Side-chain swaps in a minibinder against a CheW-like protein

The target is a CheW-like domain-containing protein from Deinococcus, and the sequence used here may be just one domain of it. The binding site spans strands rich in valine, leucine and glycine, together with neighboring loops.

Target sequence: MTRLERRAARLAAPLDAQRPPVNALLLRVAGEEYAAPLAQLLEILPANLTALPRTAPHVAGLQVVRGELLGVLRADVLLTGRAHPPPRPGRVLVTAAGAGTCGLLVDDATDLVWVDDQLQPAPFHSPGVSGLTAAGLAVLDLHRLLHALPAPWRPAP

The starting design is a 63-residue minibinder with three helices: YNISKELFEKFFGKGKDLDEIYKQIQEYKNMYKEGEITEEELEKLLKELAKEWEEYFKKKKNQ

A model of the two together, with the target as the first chain:
């Protein structure tokens, strides 16, 4: 074995081959854990919101991102139908929606995980949940969650 | 990333007053893009606008 072949064998040794792949973000909303597919995420931001008055309950506000004005929705309202105490600090998950790019305010983004593509059906209807993992972790479909937005908001007189 | 008129209407609803808010926030964004203000100043202007519209809606509700 030549000197070059010995060096190539050492360099070919797996230095990080034992790291498992990941395809989803582990996150929290209203005390519950969820997974969001990384393929649906453009970026993850610390929340820095300007709330505007007279918005629908599911609206968190606007966030400036590199000079652009991102509309941000509340995941707690979309997933549970109820507002919960706002996170401090929260995270904003940026995703493409049918009408444009928007953000989703979650309580925290804690880890990157692997989620099997064979999901069990949820035991109850949830418009933004694709299914459950074998361990019972709810997996989100952010595009479906955002397509379920209510009709345009009109404040009471 | 900039909020479209369509998405703004889904968030805030439709109305002449809301059309004016959308126009104002786009003017602020354009000032940033033209270099007239910083990103920090854009954030400040948005916060000030939010306070002004909160007061406006309070007055309209009391009419």
């Amino acid at each position: 074995m030549t000197r070059l072949e010995r060096r190539a064998a050492r360099l070919a040794a797996p230095l990080d081959a034992q790291r498992p792949p990941v395809n989803a973000l582990l996150l929290r909303v209203a005390g519950e854990e969820y997974a969001a597919p990384l393929a649906q995420l453009l970026e993850i931001l610390p929340a820095n919101l300007t709330a505007l008055p007279r918005t629908a309950p599911h609206v968190a506000g606007l966030q400036v991102v590199r000079g652009e004005l991102l509309g941000v929705l509340r995941a707690d309202v979309l997933l549970t139908g109820r507002a919960h105490p706002p996170p401090r600090p929260g995270r904003v998950l940026v995703t493409a929606a049918g009408a444009g790019t928007c953000g989703l305010l979650v309580d925290d983004a804690t880890d990157l995980v692997w989620v099997d593509d064979q999901l069990q059906p949820a035991p109850f209807h949830s418009p933004g949940v694709s299914g459950l993992t074998a361990a019972g972790l709810a997996v989100l479909d952010l595009h479906r969650l955002l397509h379920a937005l209510p009709a345009p908001w009109r404040p009471a007189p | 990333y900039n909020i479209s008129k369509e998405l703004f209407e889904k968030f805030f609803g439709k109305g002449k007053d809301l059309d004016e808010i959308y126009k104002q926030i786009q003017e602020y964004k354009n000032m940033y893009k033209e270099g007239e203000i910083t990103e920090e100043e854009l954030e400040k202007l948005l916060k000030e606008l939010a306070k002004e519209w909160e007061e406006y809606f309070k007055k309209k509700k009391n009419q």

Every structure and binding outcome here is a computer prediction rather than a measurement. Each step makes two swaps in the current lead, meaning the best binder so far, and is judged against it.

Binder Asn2 hydrogen-bonds to target Glu68 and Leu69, and binder Ile25 rests on that same leucine. What do Asn2→Lys and Ile25→Val mean for target engagement?

Result: Probably weaker engagement, so the starting design stays. Val25 still reaches the leucine, but Lys2 loses the hydrogen bonds, making it the likelier cause.

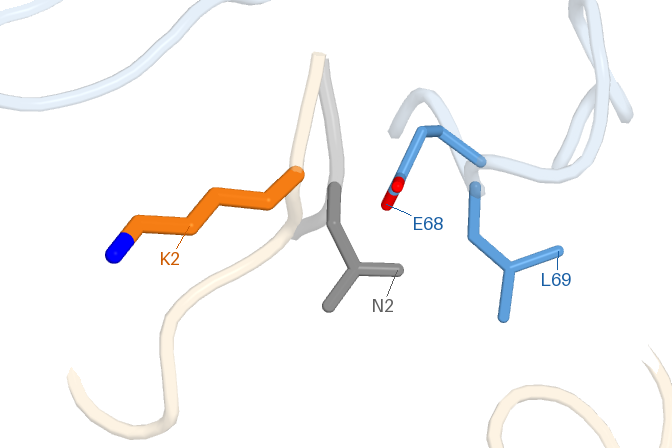
Asn2→Lys beside target Glu68 and Leu69, with the old side chain gray, the new one orange and target residues blue. Here and below, any dashes link polar atoms that lie close in one sampled model; the description keeps to bonds found in a majority of the models.

In the binder's first helix, Phe11 lies against target Val59, Gly71 and Leu73, while Gly15, in a binder loop, has no stable contact. Do Phe11→Ile and Gly15→Asp loosen the binder's hold?

Result: No, the predicted hold becomes firmer, and this is the new lead. Ile11 keeps target Val59 and Leu73, and Asp15 finds no partner. Binder Ile3, Leu7 and Phe12 gain packing, so a smaller hydrophobic residue may let its neighbors settle, though neither swap is tested alone.

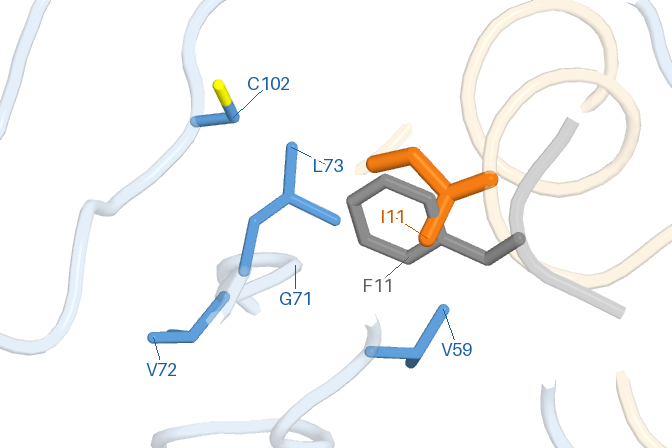
Phe11→Ile among target Val59, Gly71 and Leu73.

Binder Glu9 grazes target Pro152, and Tyr32, in the binder's second helix, leans on target Arg66 and Gly67. Do Glu9→Ile and Tyr32→Ser improve affinity?

Result: No, predicted affinity drops. Neither new residue keeps a steady contact. Serine is probably too short to replace the ring, and a new salt bridge from binder Lys33 to target Glu68 does not compensate.

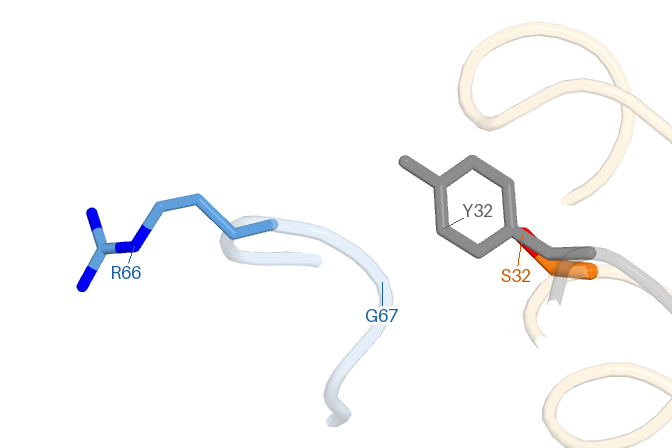
Tyr32→Ser beside target Arg66 and Gly67.

Binder Tyr1 hydrogen-bonds to target Glu43 and nestles against target Val65, Val94 and Thr101. Lys61, in the binder's third helix, has no lasting contact. How do Tyr1→Phe and Lys61→Glu change binding?

Result: They sharply erode predicted binding. Phe1 retains most of the packing but lacks the hydroxyl for the hydrogen bond, and binder Asn2 loses its bonds too. That hydroxyl may help position the binder's N-terminus.

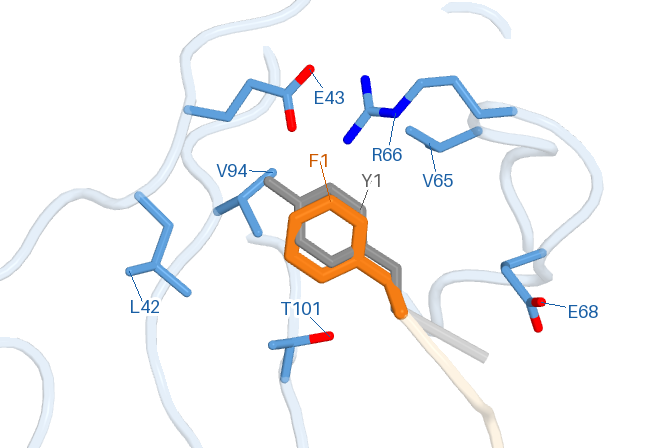
Tyr1→Phe among target Glu43, Val65, Val94 and Thr101.

Binder Asn2 bonds to the strand carrying target Glu68 and Leu69, while binder Leu42 sits against target Val64 and Gly67. What follows for engagement from Asn2→Ile and Leu42→Ile?

Result: Probably much weaker engagement. Ile42 keeps the same partners, whereas Ile2 only skims the strand. Losing asparagine's hydrogen-bonding amide is a plausible cause.

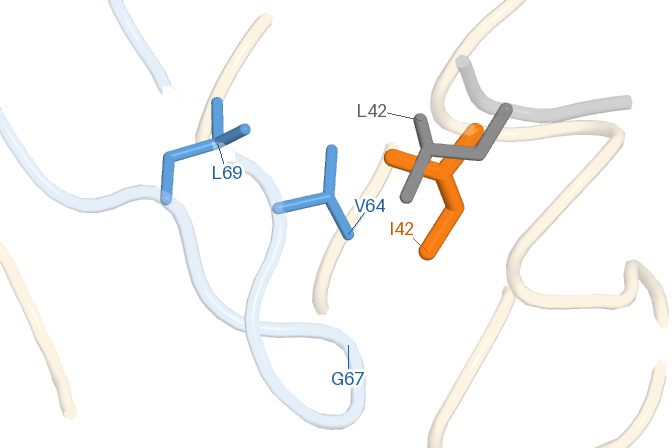
Binder Leu42→Ile near target Val64, Gly67 and Leu69.

A helical turn from binder Leu42 and its contacts with target Val64 and Gly67, binder Leu46 brushes target Thr50, Val64 and Leu69. Do Leu42→Tyr and Leu46→Ile reduce the hold?

Result: Yes, the predicted hold is greatly reduced, and no reliable pose emerges. Tyrosine may be too bulky here, but there are no contacts to confirm it.

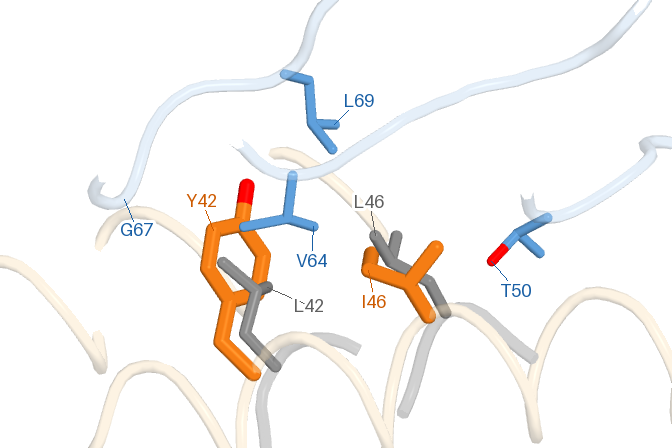
Binder Leu42→Tyr and Leu46→Ile near target Thr50, Val64, Gly67 and Leu69.

Binder Ala50 lightly touches the target loop from Thr50 to Pro53, and binder Asn2 bonds to target Glu68 and Leu69. Is affinity improved by Asn2→Lys with Ala50→Ser?

Result: No, computed affinity falls steeply. Ser50 gains a hydrogen bond to the backbone of target Ala51, but Lys2 again gives up the strand bonds, and binder Glu39 loses its bond to target Gly67. The losses seem to outweigh the gain.

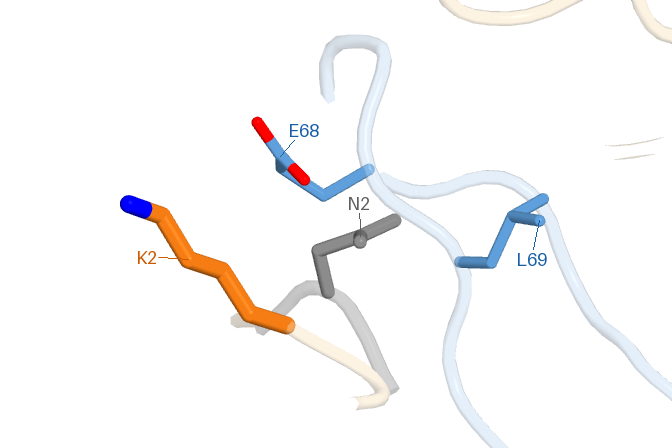
Asn2→Lys next to target Glu68 and Leu69.

On the binder's third helix, Glu54 grazes target Pro53, and Phe57 covers target Pro53 and Arg54. What do Glu54→Met and Phe57→Trp do to binding?

Result: They severely erode modelled binding, leaving the binder's position uncertain. The larger ring might fit poorly against the proline, but either swap could be responsible.

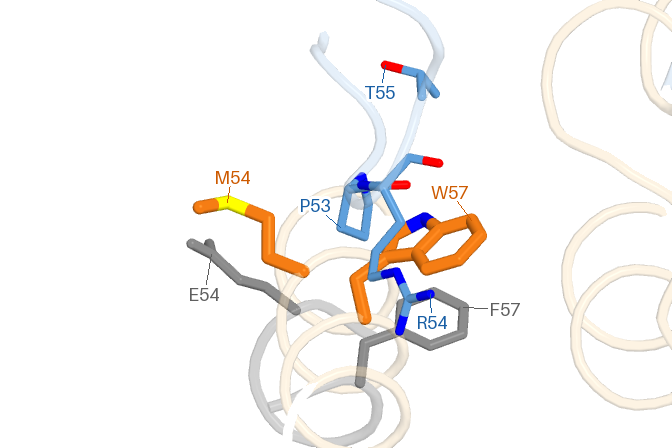
Phe57→Trp and Glu54→Met, laid onto the earlier design's pose, by target Pro53, Arg54 and Thr55.

Binder Ile11 contacts target Val59 and Leu73, while binder Glu54 just reaches target Pro53. How should engagement respond to Ile11→Arg and Glu54→Asp?

Result: Probably far weaker engagement, with no trustworthy pose. Arginine would bring charge to a greasy patch, and aspartate tends to destabilize helices, so both are suspects.

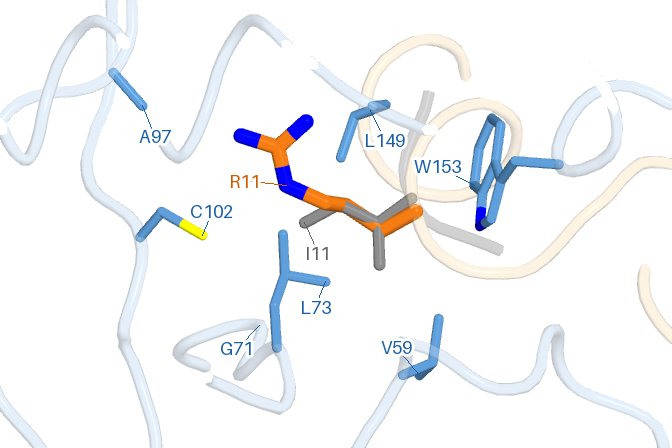
Ile11→Arg among target Val59, Gly71 and Leu73.

Gly13, in a binder loop, brushes target Pro152, and binder Lys61 has no steady partner. Do Gly13→Met and Lys61→Phe weaken the hold?

Result: Yes, the expected hold is much weaker, and the binder cannot be placed with confidence. Contacts offer no explanation, although the loop may need glycine's flexibility.

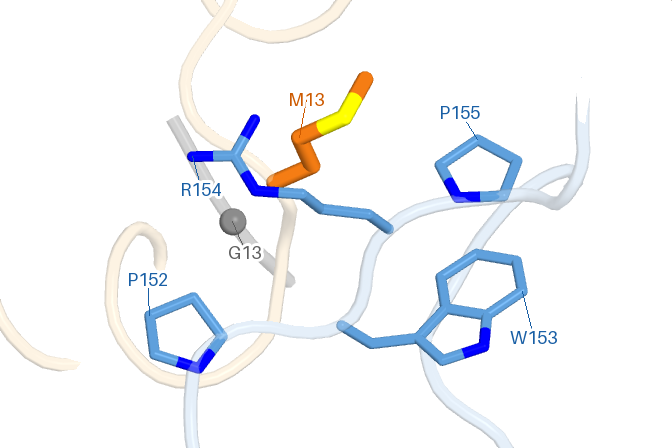
Gly13→Met near target Pro152 and Trp153.

Binder Tyr1 bonds to target Glu43, and binder Phe12 fits among target Leu52, Thr55, Val59, Gly61 and Leu62. Do Tyr1→Met and Phe12→Lys raise affinity?

Result: No, predicted affinity drops sharply, and the pose shifts. Met1 makes only glancing contacts, Lys12 has no stable ones, and binder Asn2 loses its bonds. Lysine probably suits this largely hydrophobic patch poorly, and methionine cannot replace tyrosine's hydroxyl.

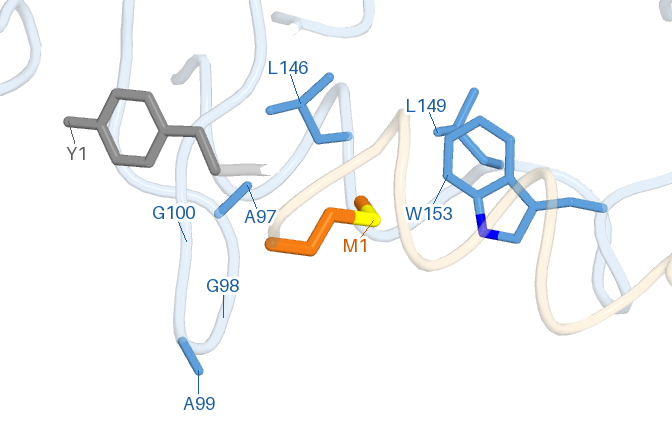
Tyr1→Met near target Ala97, Ala99 and Gly100, with the old binder laid onto the new pose.

Binder Tyr1 lies against target Glu43, Val65, Val94 and Thr101, while binder Lys61 remains unpaired. How is binding affected by Tyr1→Leu and Lys61→Trp?

Result: Predicted binding erodes badly, and no dependable pose is found. Leucine has neither ring nor hydroxyl, which fits the earlier losses at position 1, though tryptophan may contribute.

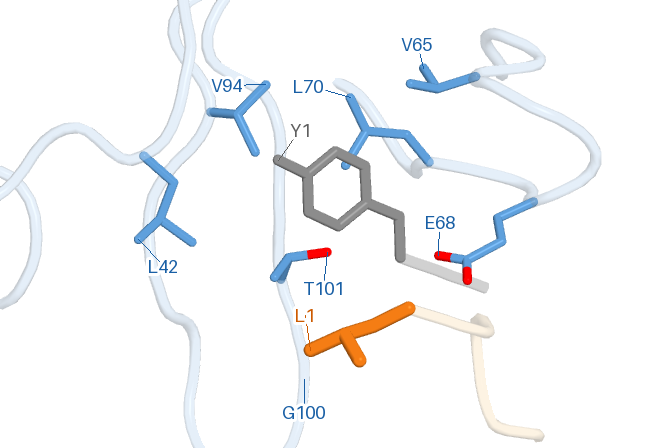
Tyr1→Leu among target Val65, Val94 and Thr101.

Binder Phe57 rests on target Pro53 and Arg54, and binder Tyr1 has its bond to target Glu43. What is the consequence of Tyr1→Met and Phe57→Tyr for engagement?

Result: Probably much weaker engagement. Met1 retains only target Thr101, Tyr57 retains only target Arg54, and binder Asn2 loses its hydrogen bonds. Thinner contact at both ends of the binder likely explains the decline.

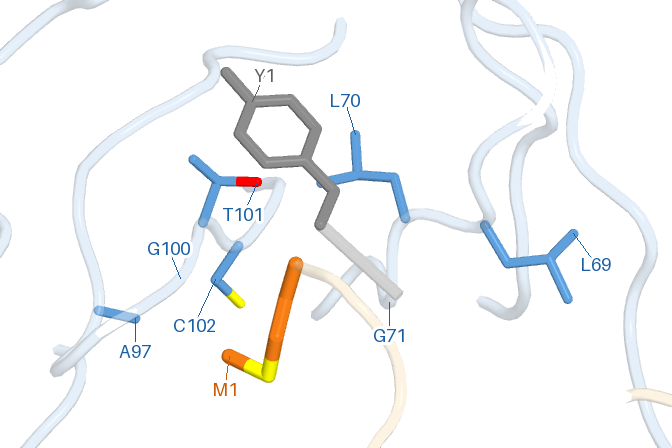
Tyr1→Met near target Leu70, Gly100 and Thr101, with the old binder laid onto the new pose.

Neither Leu18, in the binder's second helix, nor Lys60, in its third, touches the target consistently. Do Leu18→Met and Lys60→Leu reduce the hold?

Result: No, the modelled hold becomes firmer, and both swaps join the current lead. Met18 grazes target Pro53, Arg54 and Thr55, binder Ile11 reaches target Gly71, and binder Lys29 forms a salt bridge with target Glu68. Yet binder Asn2 loses its bonds, so they are not indispensable, and the contacts do not clearly explain the gain.

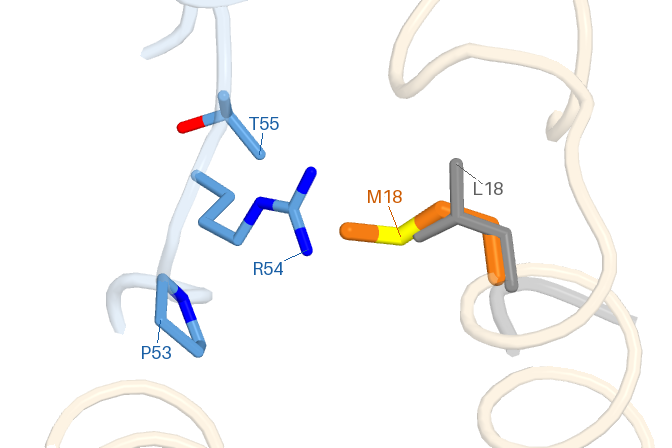
Leu18→Met beside target Pro53, Arg54 and Thr55.

In this lead, binder Tyr1 still bonds to target Glu43, and binder Glu9 skims target Pro152. Do Tyr1→Arg and Glu9→Met improve affinity?

Result: No, expected affinity plunges. Arg1 only brushes target Glu68 and Ala99, and Met9 has no steady contact. Arginine does not pair with target Glu43, suggesting that opposite charge cannot substitute for tyrosine's fit.

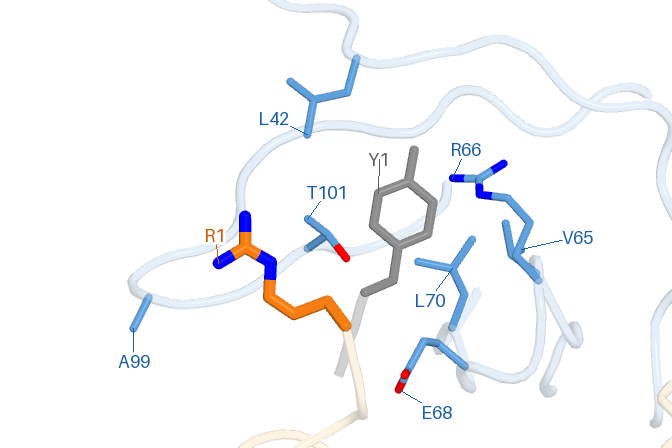
Tyr1→Arg near target Val65, Glu68 and Ala99.

Binder Ile11 sits on target Val59, Gly71 and Leu73, and binder Lys61 still lacks a partner. How do Ile11→Met and Lys61→Asp change binding?

Result: They boost predicted binding, and both are carried forward. Asp61 forms a salt bridge with target Arg54, Met11 keeps target Gly71 and Leu73, and binder Tyr1 and Asn2 gain hydrogen bonds to target Glu68 and Leu69, respectively. The charge pairing is an appealing explanation, but its effect cannot be separated from methionine's.

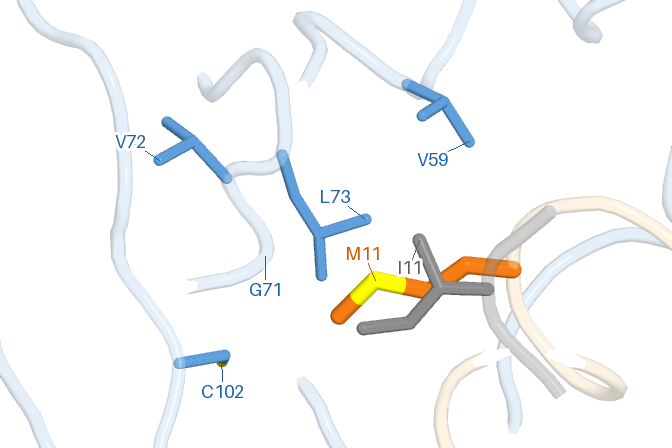
Ile11→Met among target Val59, Gly71 and Leu73.

Binder Asp61 now pairs with target Arg54, and binder Ala50 skirts target Thr50 through Pro53. What would Ala50→Leu and Asp61→Asn do to engagement?

Result: Probably far weaker engagement. Neutral Asn61 loses the salt bridge, Leu50 presses on target Thr50 and Leu62, and the pose shifts. Both the missing charge and the added bulk may matter.

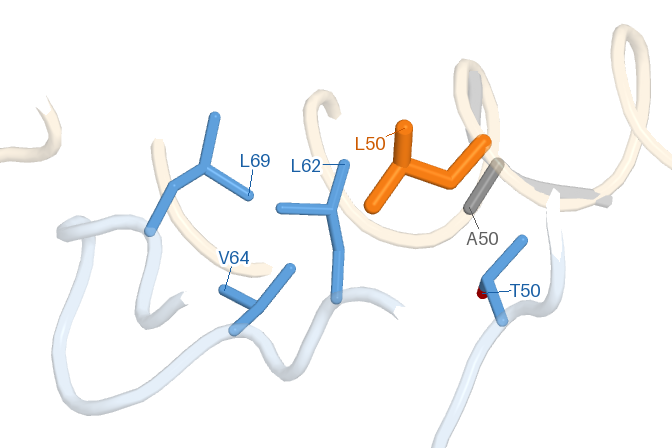
Ala50→Leu near target Thr50 and Leu62, with the old binder laid onto the new pose.

Binder Ile3 lies against target Leu69 and pairs with it backbone to backbone, while binder Gln26 just reaches the same residue. Do Ile3→Asn and Gln26→Val loosen the hold?

Result: Yes, the predicted hold is greatly reduced. Asn3 bonds to that leucine's backbone but loses the packing, Val26 has no lasting contact, and binder Tyr1 and Asn2 lose their bonds to that strand. A hydrophobic residue at position 3 probably helps seat the whole segment.

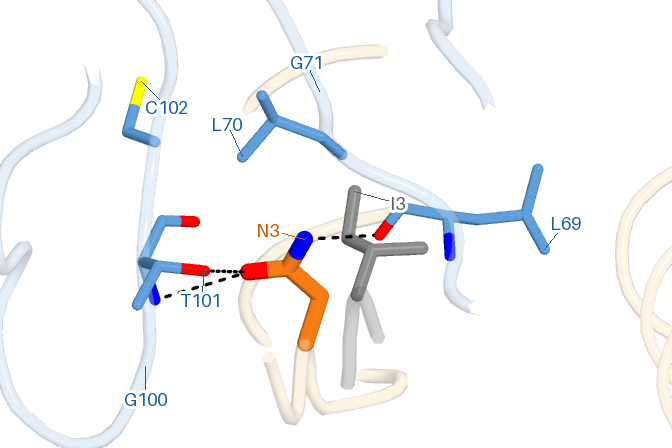
Ile3→Asn beside target Leu69, Leu70 and Gly71.

The best design overall carries Phe11→Met (by way of isoleucine), Gly15→Asp, Leu18→Met, Lys60→Leu and Lys61→Asp. It is predicted to bind far better than the start, with a confidently modelled interface.

Final sequence: YNISKELFEKMFGKDKDMDEIYKQIQEYKNMYKEGEITEEELEKLLKELAKEWEEYFKKLDNQ

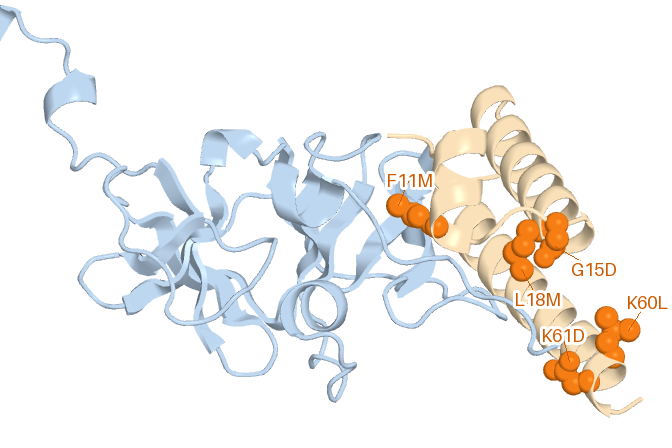
The final complex, with the target pale blue, the binder pale orange and side chains that differ from the start as orange spheres.

What does this target want from a binder? Along its strands, the predictions favor tyrosine at binder position 1 to bond with target Glu43, then asparagine and isoleucine to lie along target Glu68 and Leu69. They favor methionine or isoleucine at position 11 and phenylalanine at 12 for the hydrophobic surface nearby, with binder Tyr32, Glu39 and Leu42 covering target Val64, Arg66 and Gly67. At the loop bearing target Pro53 and Arg54, the preferred design offers the rings of Trp53 and Phe57 and the negative charge of Asp61.

The predictions argue against replacing binder Tyr1, Asn2 or Ile3, putting positive charge at 11 or 12, shrinking 32, or adding bulk at 42, 50 or 57. Because the swaps come in pairs, these preferences are inferences, best supported at positions 1 and 2, where every replacement tried accompanies weaker predicted binding.